A binder for this bacterial tail fiber protein faces a mixed chemical problem. The site is a patchwork of strands and loops where greasy side chains lie beside charged ones and exposed backbone. Covering the nonpolar parts pays off only if the polar groups buried along the way find new partners.

The target sequence is: MSATNFMEAAVGDALFLAQPFPTVTAWNVCLYSQTPNEANTLGNEIIGNGYAPVSHNPGGGRWIRDAAQSTLNETVYRNGVAVQFPIATADWPNSVGFGLKNQNGDLCFATALSAPKPIKSGEQAVFLAGELEIKIG

The starting binder, a 66-residue miniprotein, is: MRRAITKNRLYPFSRPAQEFKEEIEDVTSRGEAYRKLVEFVRERDIDDPEDIAEFLRVAESLARRR

None of these binders has been made or tested, so every structure and binding effect is a computed prediction. Each variant is built on the best design so far, the incumbent, and compared with it.

Could P12->A strengthen binding to the target? Yes, it is predicted to, and the variant becomes the incumbent. In the binder's strand, proline only grazes the target's P118, I119, E123 and Q124, and alanine does much the same. Elsewhere, binder T6 settles against target E133 while binder K7 leaves target R78. Alanine may suit the strand backbone better, and parting two positive charges may also help.

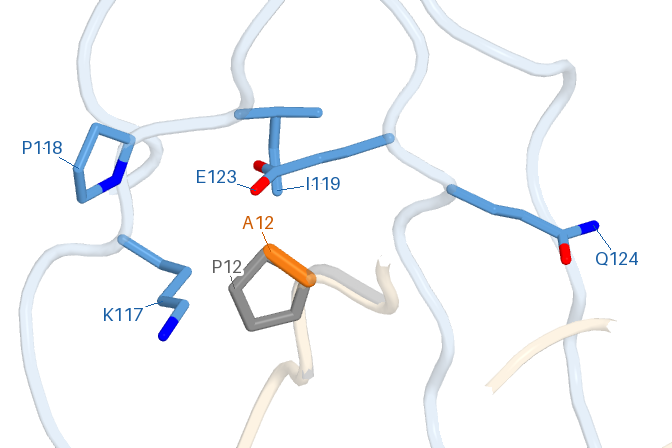
P12->A beside target K117, P118, I119, E123 and Q124, with the old side chain gray, the new one orange and target residues blue. The close-ups each come from a single predicted structure, whose polar contacts are dashed; a bond that most other predictions lack is treated as absent in the text.

How does I5->F + R9->E + R65->M change affinity? It probably leaves it about level, and the incumbent stays. F5 rests on target R78, but E9 sits near the like charge of target E131, and M65 gives up the arginine's contact with target A129. Gains and losses may cancel.

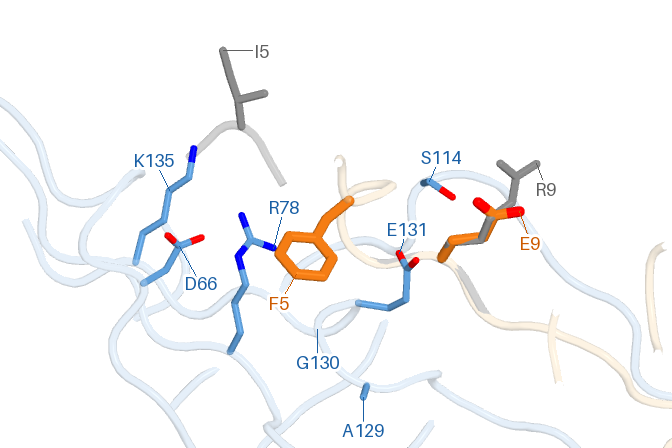
R9->E and I5->F with target D66, R78, S114, A129, G130, E131 and K135.

What does R9->E + K21->L + R64->A do to affinity? It sharply reduces predicted affinity, and the variant is dropped. No reliable binding mode emerges. Binder K21 had hydrogen-bonded to target Q84, which leucine cannot do, while R9 and R64 had little lasting contact. The contacts do not single out a cause.

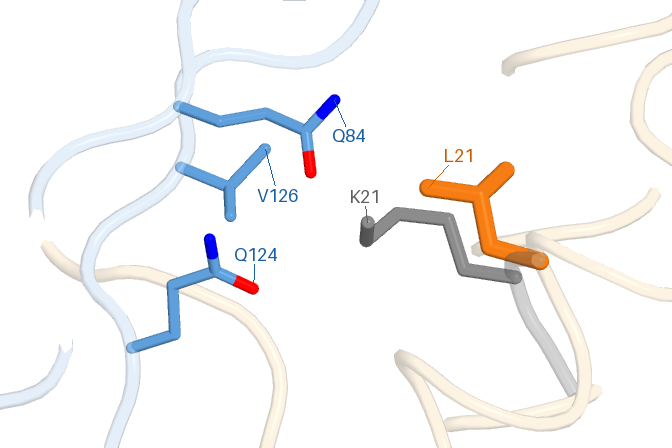
K21->L near target Q84, Q124 and V126, with the variant laid onto the earlier design's pose.

Could N8->S + R9->E + L10->Q tighten binding? No, predicted binding falls steeply, with no dependable pose, and the incumbent stands. Binder L10 had nestled among the target's L31, L113, K117, A125, V126 and F127, a largely nonpolar pocket that probably disfavors glutamine's amide. Serine may also be too short to reach target F98 and L113 as N8 did.

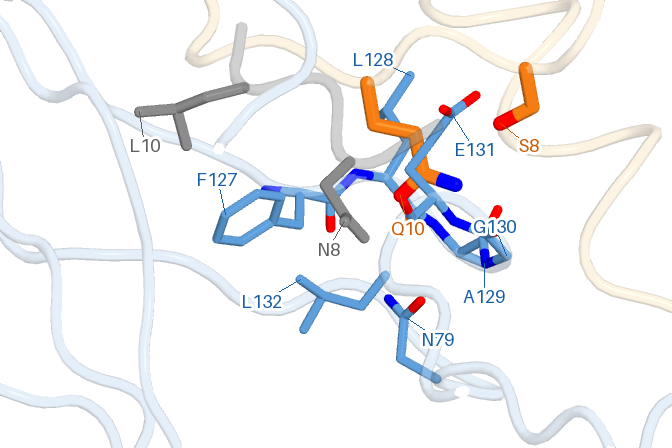
L10->Q and N8->S with target N79 and F127 through L132, the variant laid onto the earlier design's pose.

How does Y11->K + A12->L + R64->K affect affinity? It probably lowers it greatly, and the edits are discarded. The model finds no convincing placement. Binder Y11 had paired its backbone with target V126 and lain against target L128 and E131. Losing that ring or crowding position 12 could disturb the strand pairing.

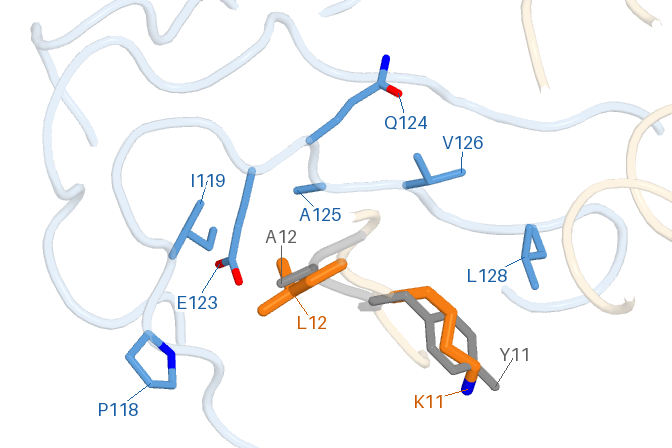
Y11->K and A12->L with target P118, I119, E123, Q124, A125, V126 and L128.

What happens to affinity with L10->R + Y11->H + Q18->R? Predicted affinity drops far, the pose becomes uncertain, and the incumbent remains. Arginine brings a charge to the position that filled the nonpolar pocket, which seems costly. However, Y11's packing and Q18's hydrogen bond to the target's G122 backbone are also at stake.

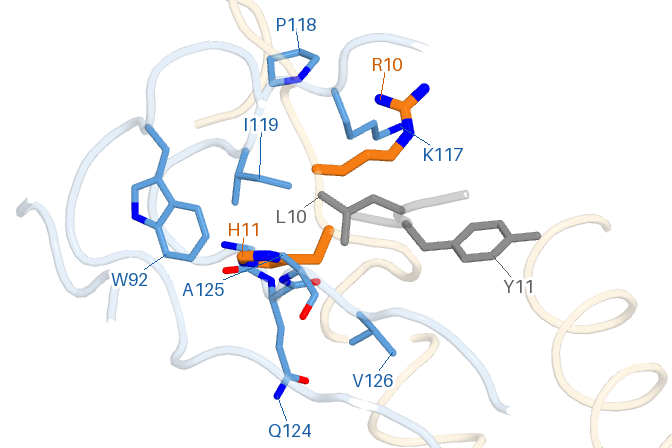
L10->R and Y11->H with target W92, K117, P118, I119 and E123 through V126, the variant laid onto the earlier design's pose.

Could N8->F improve binding? No, it likely weakens it, and asparagine stays. N8 had touched target F98 and L113, paired its backbone with target S114, and hydrogen-bonded to the backbone of target E133. With phenylalanine, no trustworthy pose is found. Despite the greasy neighbors, this spot seems to need a compact side chain that can bond to backbone.

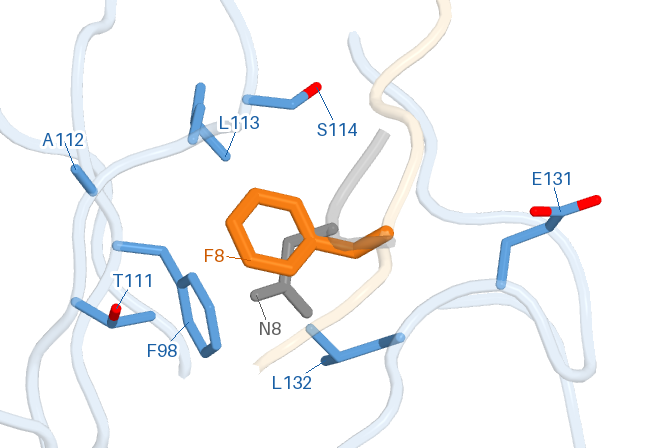
N8->F with target F98, T111, A112, L113, S114, E131 and L132.

How does I5->F + R65->M shift affinity? It probably changes little, so neither edit is kept. F5 only brushes target E133 and K135, as isoleucine did, and M65 finds no lasting partner. The same pair also came out level with R9->E, suggesting that E9 matters little in this setting.

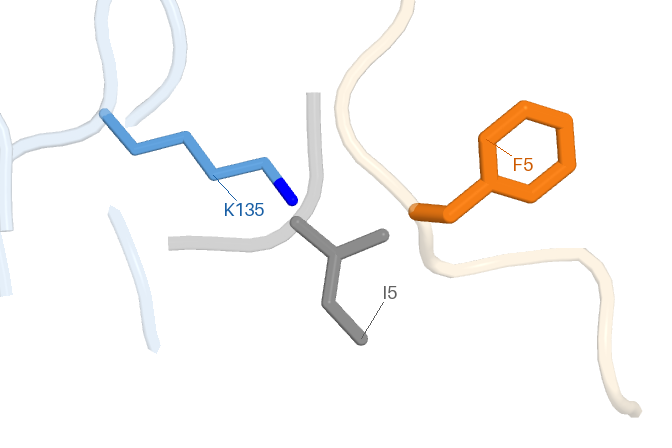
I5->F near target K135.

What does K21->L + R30->A + R57->Y do to affinity? It raises predicted affinity, and this variant takes over as incumbent. On the binder's first helix, L21 gives up the hydrogen bond to target Q84 but lies against both Q84 and V126. Position 30 stays clear of the target, and position 57 still only skims target L128. The added nonpolar contact is a plausible cause, though it is not isolated.

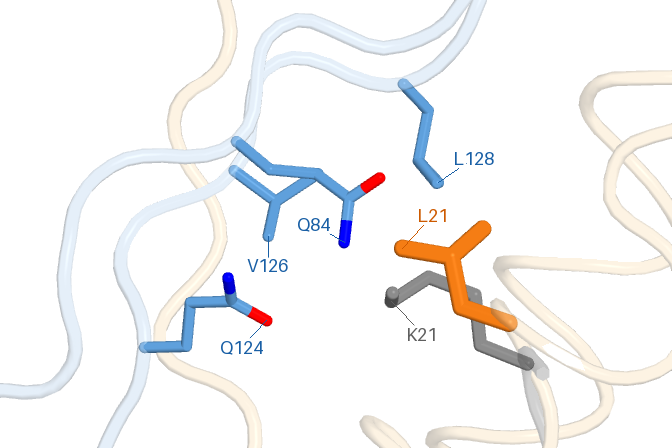
K21->L with target Q84, Q124, V126 and L128.

Could T6->N + L10->I + A12->Q enhance binding? No, binding is expected to be much weaker, and the variant is set aside with no credible pose. Isoleucine is as greasy as leucine but branches nearer the backbone, so it may fit the target's pocket poorly. Replacing T6, which lay on target E133, or enlarging A12 could also be responsible.

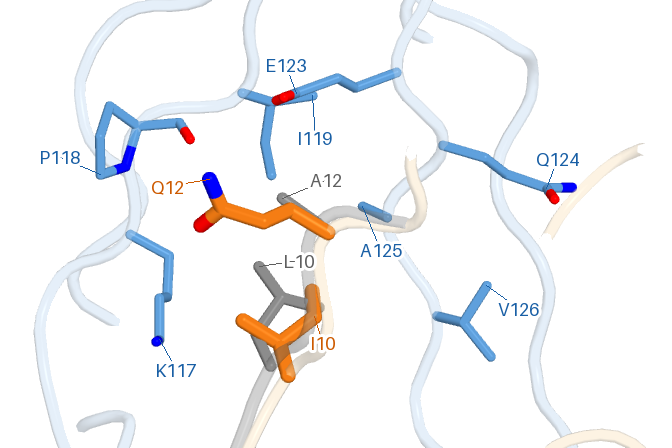
L10->I and A12->Q with target K117, P118, I119 and E123 through V126.

How does T6->G + R9->E + A12->P alter affinity? It probably cuts it severely, and the incumbent holds. G6 makes backbone hydrogen bonds with target R78 and E131, and E9 forms a salt bridge with target K117. Yet E9 also lies near the negative E131, and binder L21 loses target Q84. Restoring proline plausibly undoes the earlier gain at position 12.

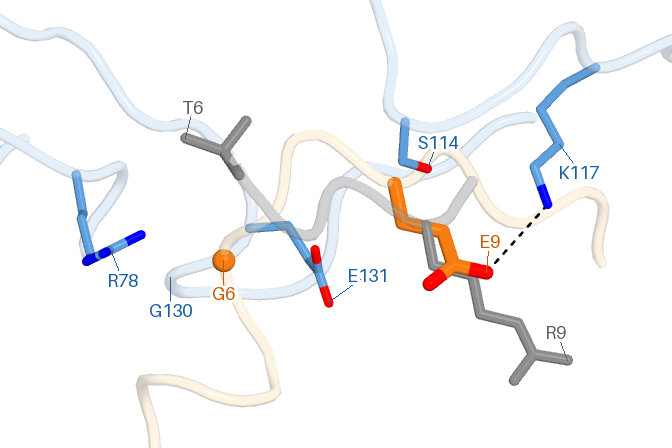
T6->G and R9->E with target R78, S114, K117, G130 and E131, the old binder laid onto the new pose.

What does I5->A + T6->H + K7->N mean for affinity? It leaves predicted affinity about where it was, and nothing is carried forward. N7 hydrogen-bonds to target R78 and E133, but H6 lacks threonine's packing on E133 and A5 drifts out of contact. This loop seems able to trade one set of contacts for another.

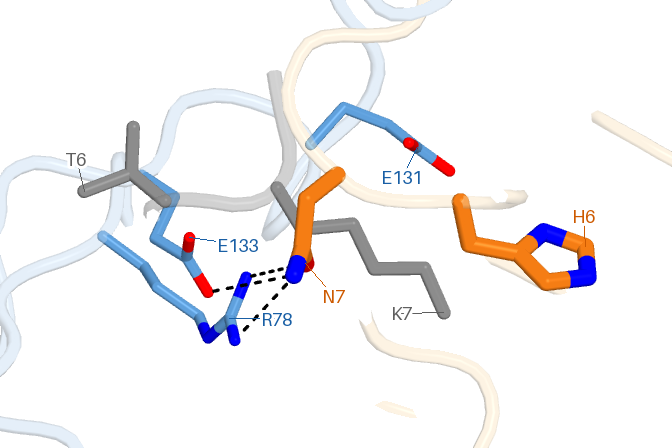
T6->H and K7->N with target R78, E131 and E133, the old binder laid onto the new pose.

Could F13->Y + L21->Q + Y57->F boost binding? No, it likely reduces it greatly, and the edits are rejected. Y13 keeps the backbone pairing with target Q124 but loses target L128, which F57 now touches. Q21 hydrogen-bonds to target Q84 but lets go of V126. Adding polar groups over the target's V126 and L128 is a reasonable explanation.

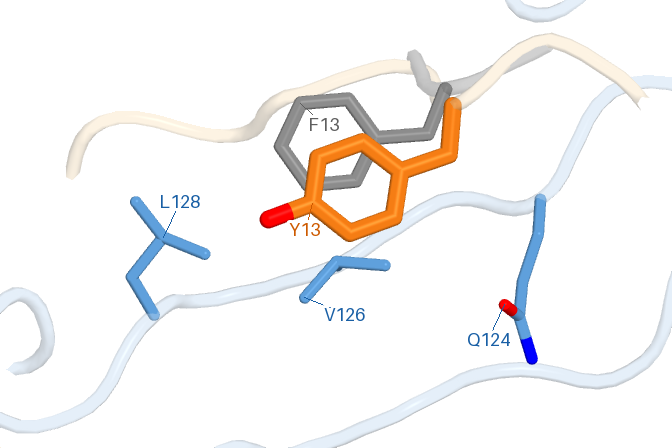
F13->Y with target Q124, V126 and L128.

How does T6->G + R65->M change affinity? It probably raises it, giving a new incumbent. G6 has only faint contact with target E133. On the binder's last helix, M65 spreads across target I64, G80, A129 and G130, where arginine met only A129. Methionine found no such seat when paired with I5->F, so its benefit may depend on the glycine or on edits kept since then.

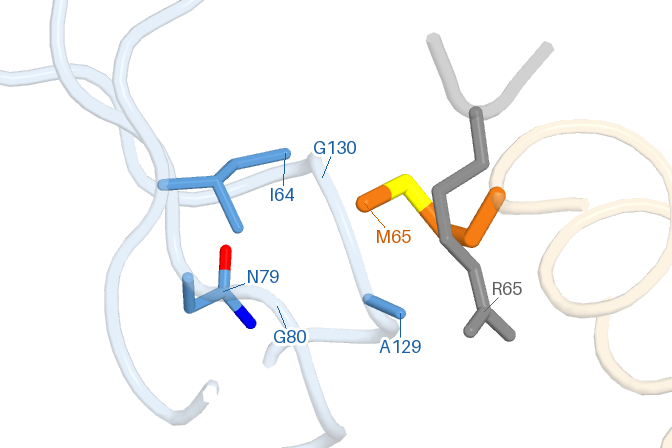
R65->M with target I64, N79, G80, A129 and G130.

What does K7->S + Y11->R + E54->T do to affinity? It lowers predicted affinity a great deal, and the incumbent is unchanged. R11 retains tyrosine's contacts and adds a salt bridge to target E131, S7 hydrogen-bonds to target E133, and position 54 stays off the interface. These contacts do not explain the loss.

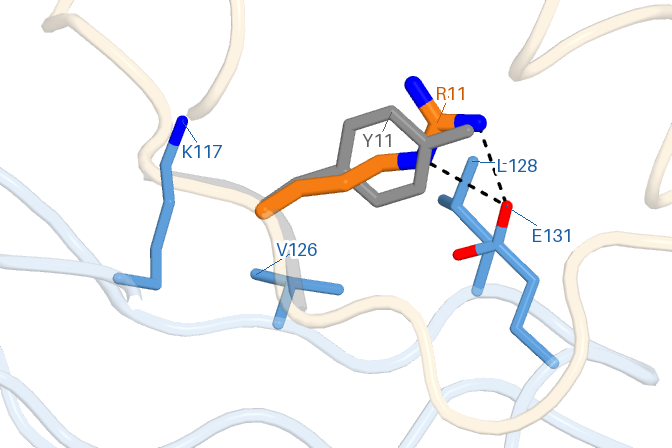
Y11->R with target K117, V126, L128 and E131.

Could F13->L strengthen binding? No, it is predicted to weaken it, and phenylalanine stays. Leucine preserves the backbone pairing with target Q124 and the contact with V126 but misses L128, as tyrosine did. Binder Y11 also slips off target E131, while A12 gains target E123. An unsubstituted ring seems best at spanning the target's V126 and L128.

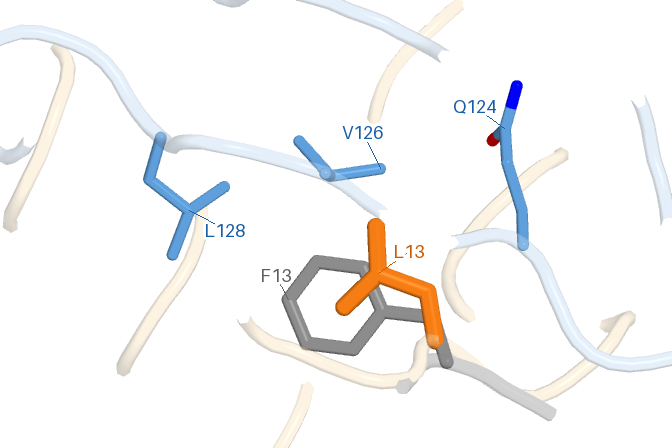
F13->L with target Q124, V126 and L128.

How does S61->F affect affinity? It probably lowers it sharply, so serine is retained. S61, on the binder's last helix, touches target L128, and phenylalanine extends this to A129, G130 and E131. More contact does not help here, perhaps because the ring crowds the target loop and shields polar groups.

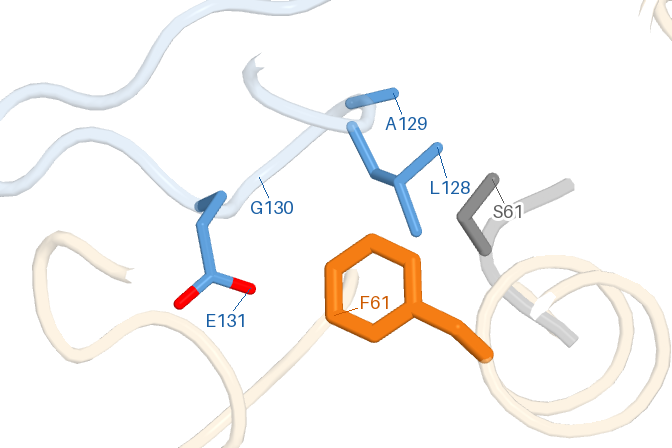
S61->F with target L128, A129, G130 and E131.

What happens to affinity with R9->E + Q18->R? Predicted affinity falls a long way, and the variant is passed over. R18 keeps glutamine's contacts with target I87, Q124 and the G122 backbone, while E9 gains a backbone hydrogen bond to target E131 but sits near its charge. Repulsion or a partly buried arginine may be the cost, but the edits cannot be separated.

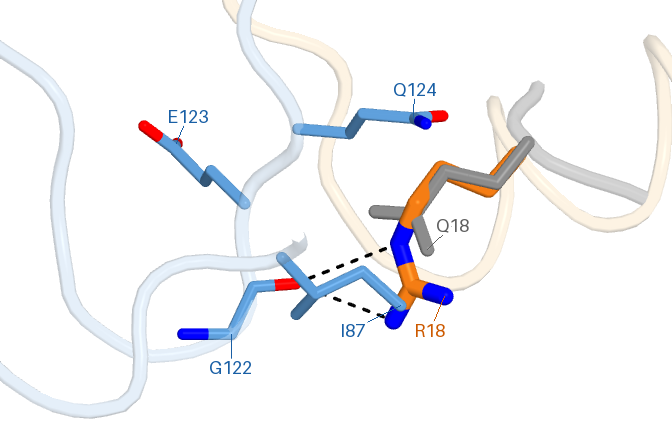
Q18->R with target I87, G122, E123 and Q124.

Could I5->F + F55->I + Y57->R improve binding? Yes, it likely does, and the variant becomes the incumbent. Isoleucine only grazed target E133, whereas F5 lies against target R78 and G130, and aromatic rings often sit well on arginine. Binder A12 also gains target E123, although K7 nears the like charge of target K135. Position 55 stays off the target and R57 only brushes L128. I5->F brought no gain in earlier combinations, so the credit remains shared.

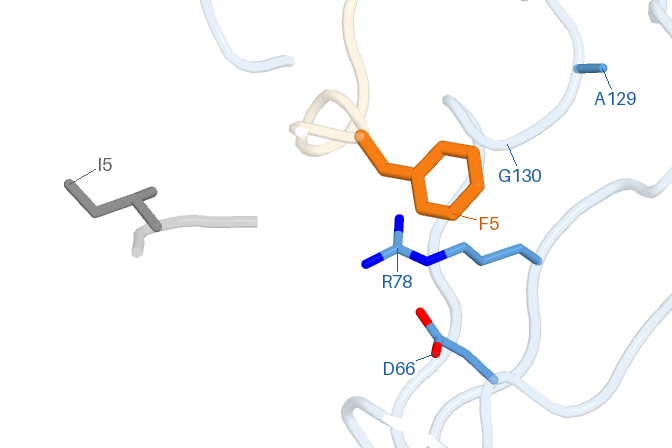
I5->F with target D66, R78, A129 and G130, the old binder laid onto the new pose.

This design is the best overall, with a confidently modelled interface and far better predicted binding than the start. It carries I5->F + T6->G + P12->A + K21->L + R30->A + F55->I + R65->M.

Its sequence is: MRRAFGKNRLYAFSRPAQEFLEEIEDVTSAGEAYRKLVEFVRERDIDDPEDIAEILRVAESLARMR

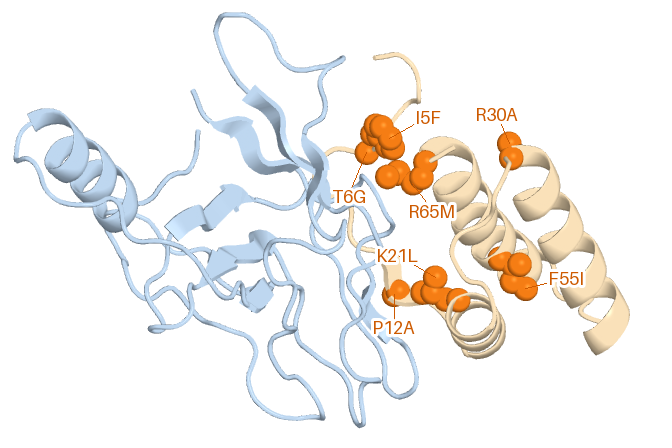
The final complex, with the target pale blue, the binder pale orange and side chains that differ from the start as orange spheres.

The predictions favor a binder whose strand pairs with the target's Q124 and V126 through F13 and Y11, with alanine between them. They favor a small hydrogen-bonding N8, leucine at 10 in the nonpolar pocket, and phenylalanine at 13 across target V126 and L128. Y11 and Q18 are worth keeping, though they were only replaced alongside other edits. At the rim, the favored combination has nonpolar F5, L21 and M65 with a flexible G6. The predictions argue against bulky rings at binder positions 8 and 61, proline at 12 and, less certainly, polar groups at 10, 13 and 21. An extra salt bridge or a wider contact is no assurance of better predicted binding.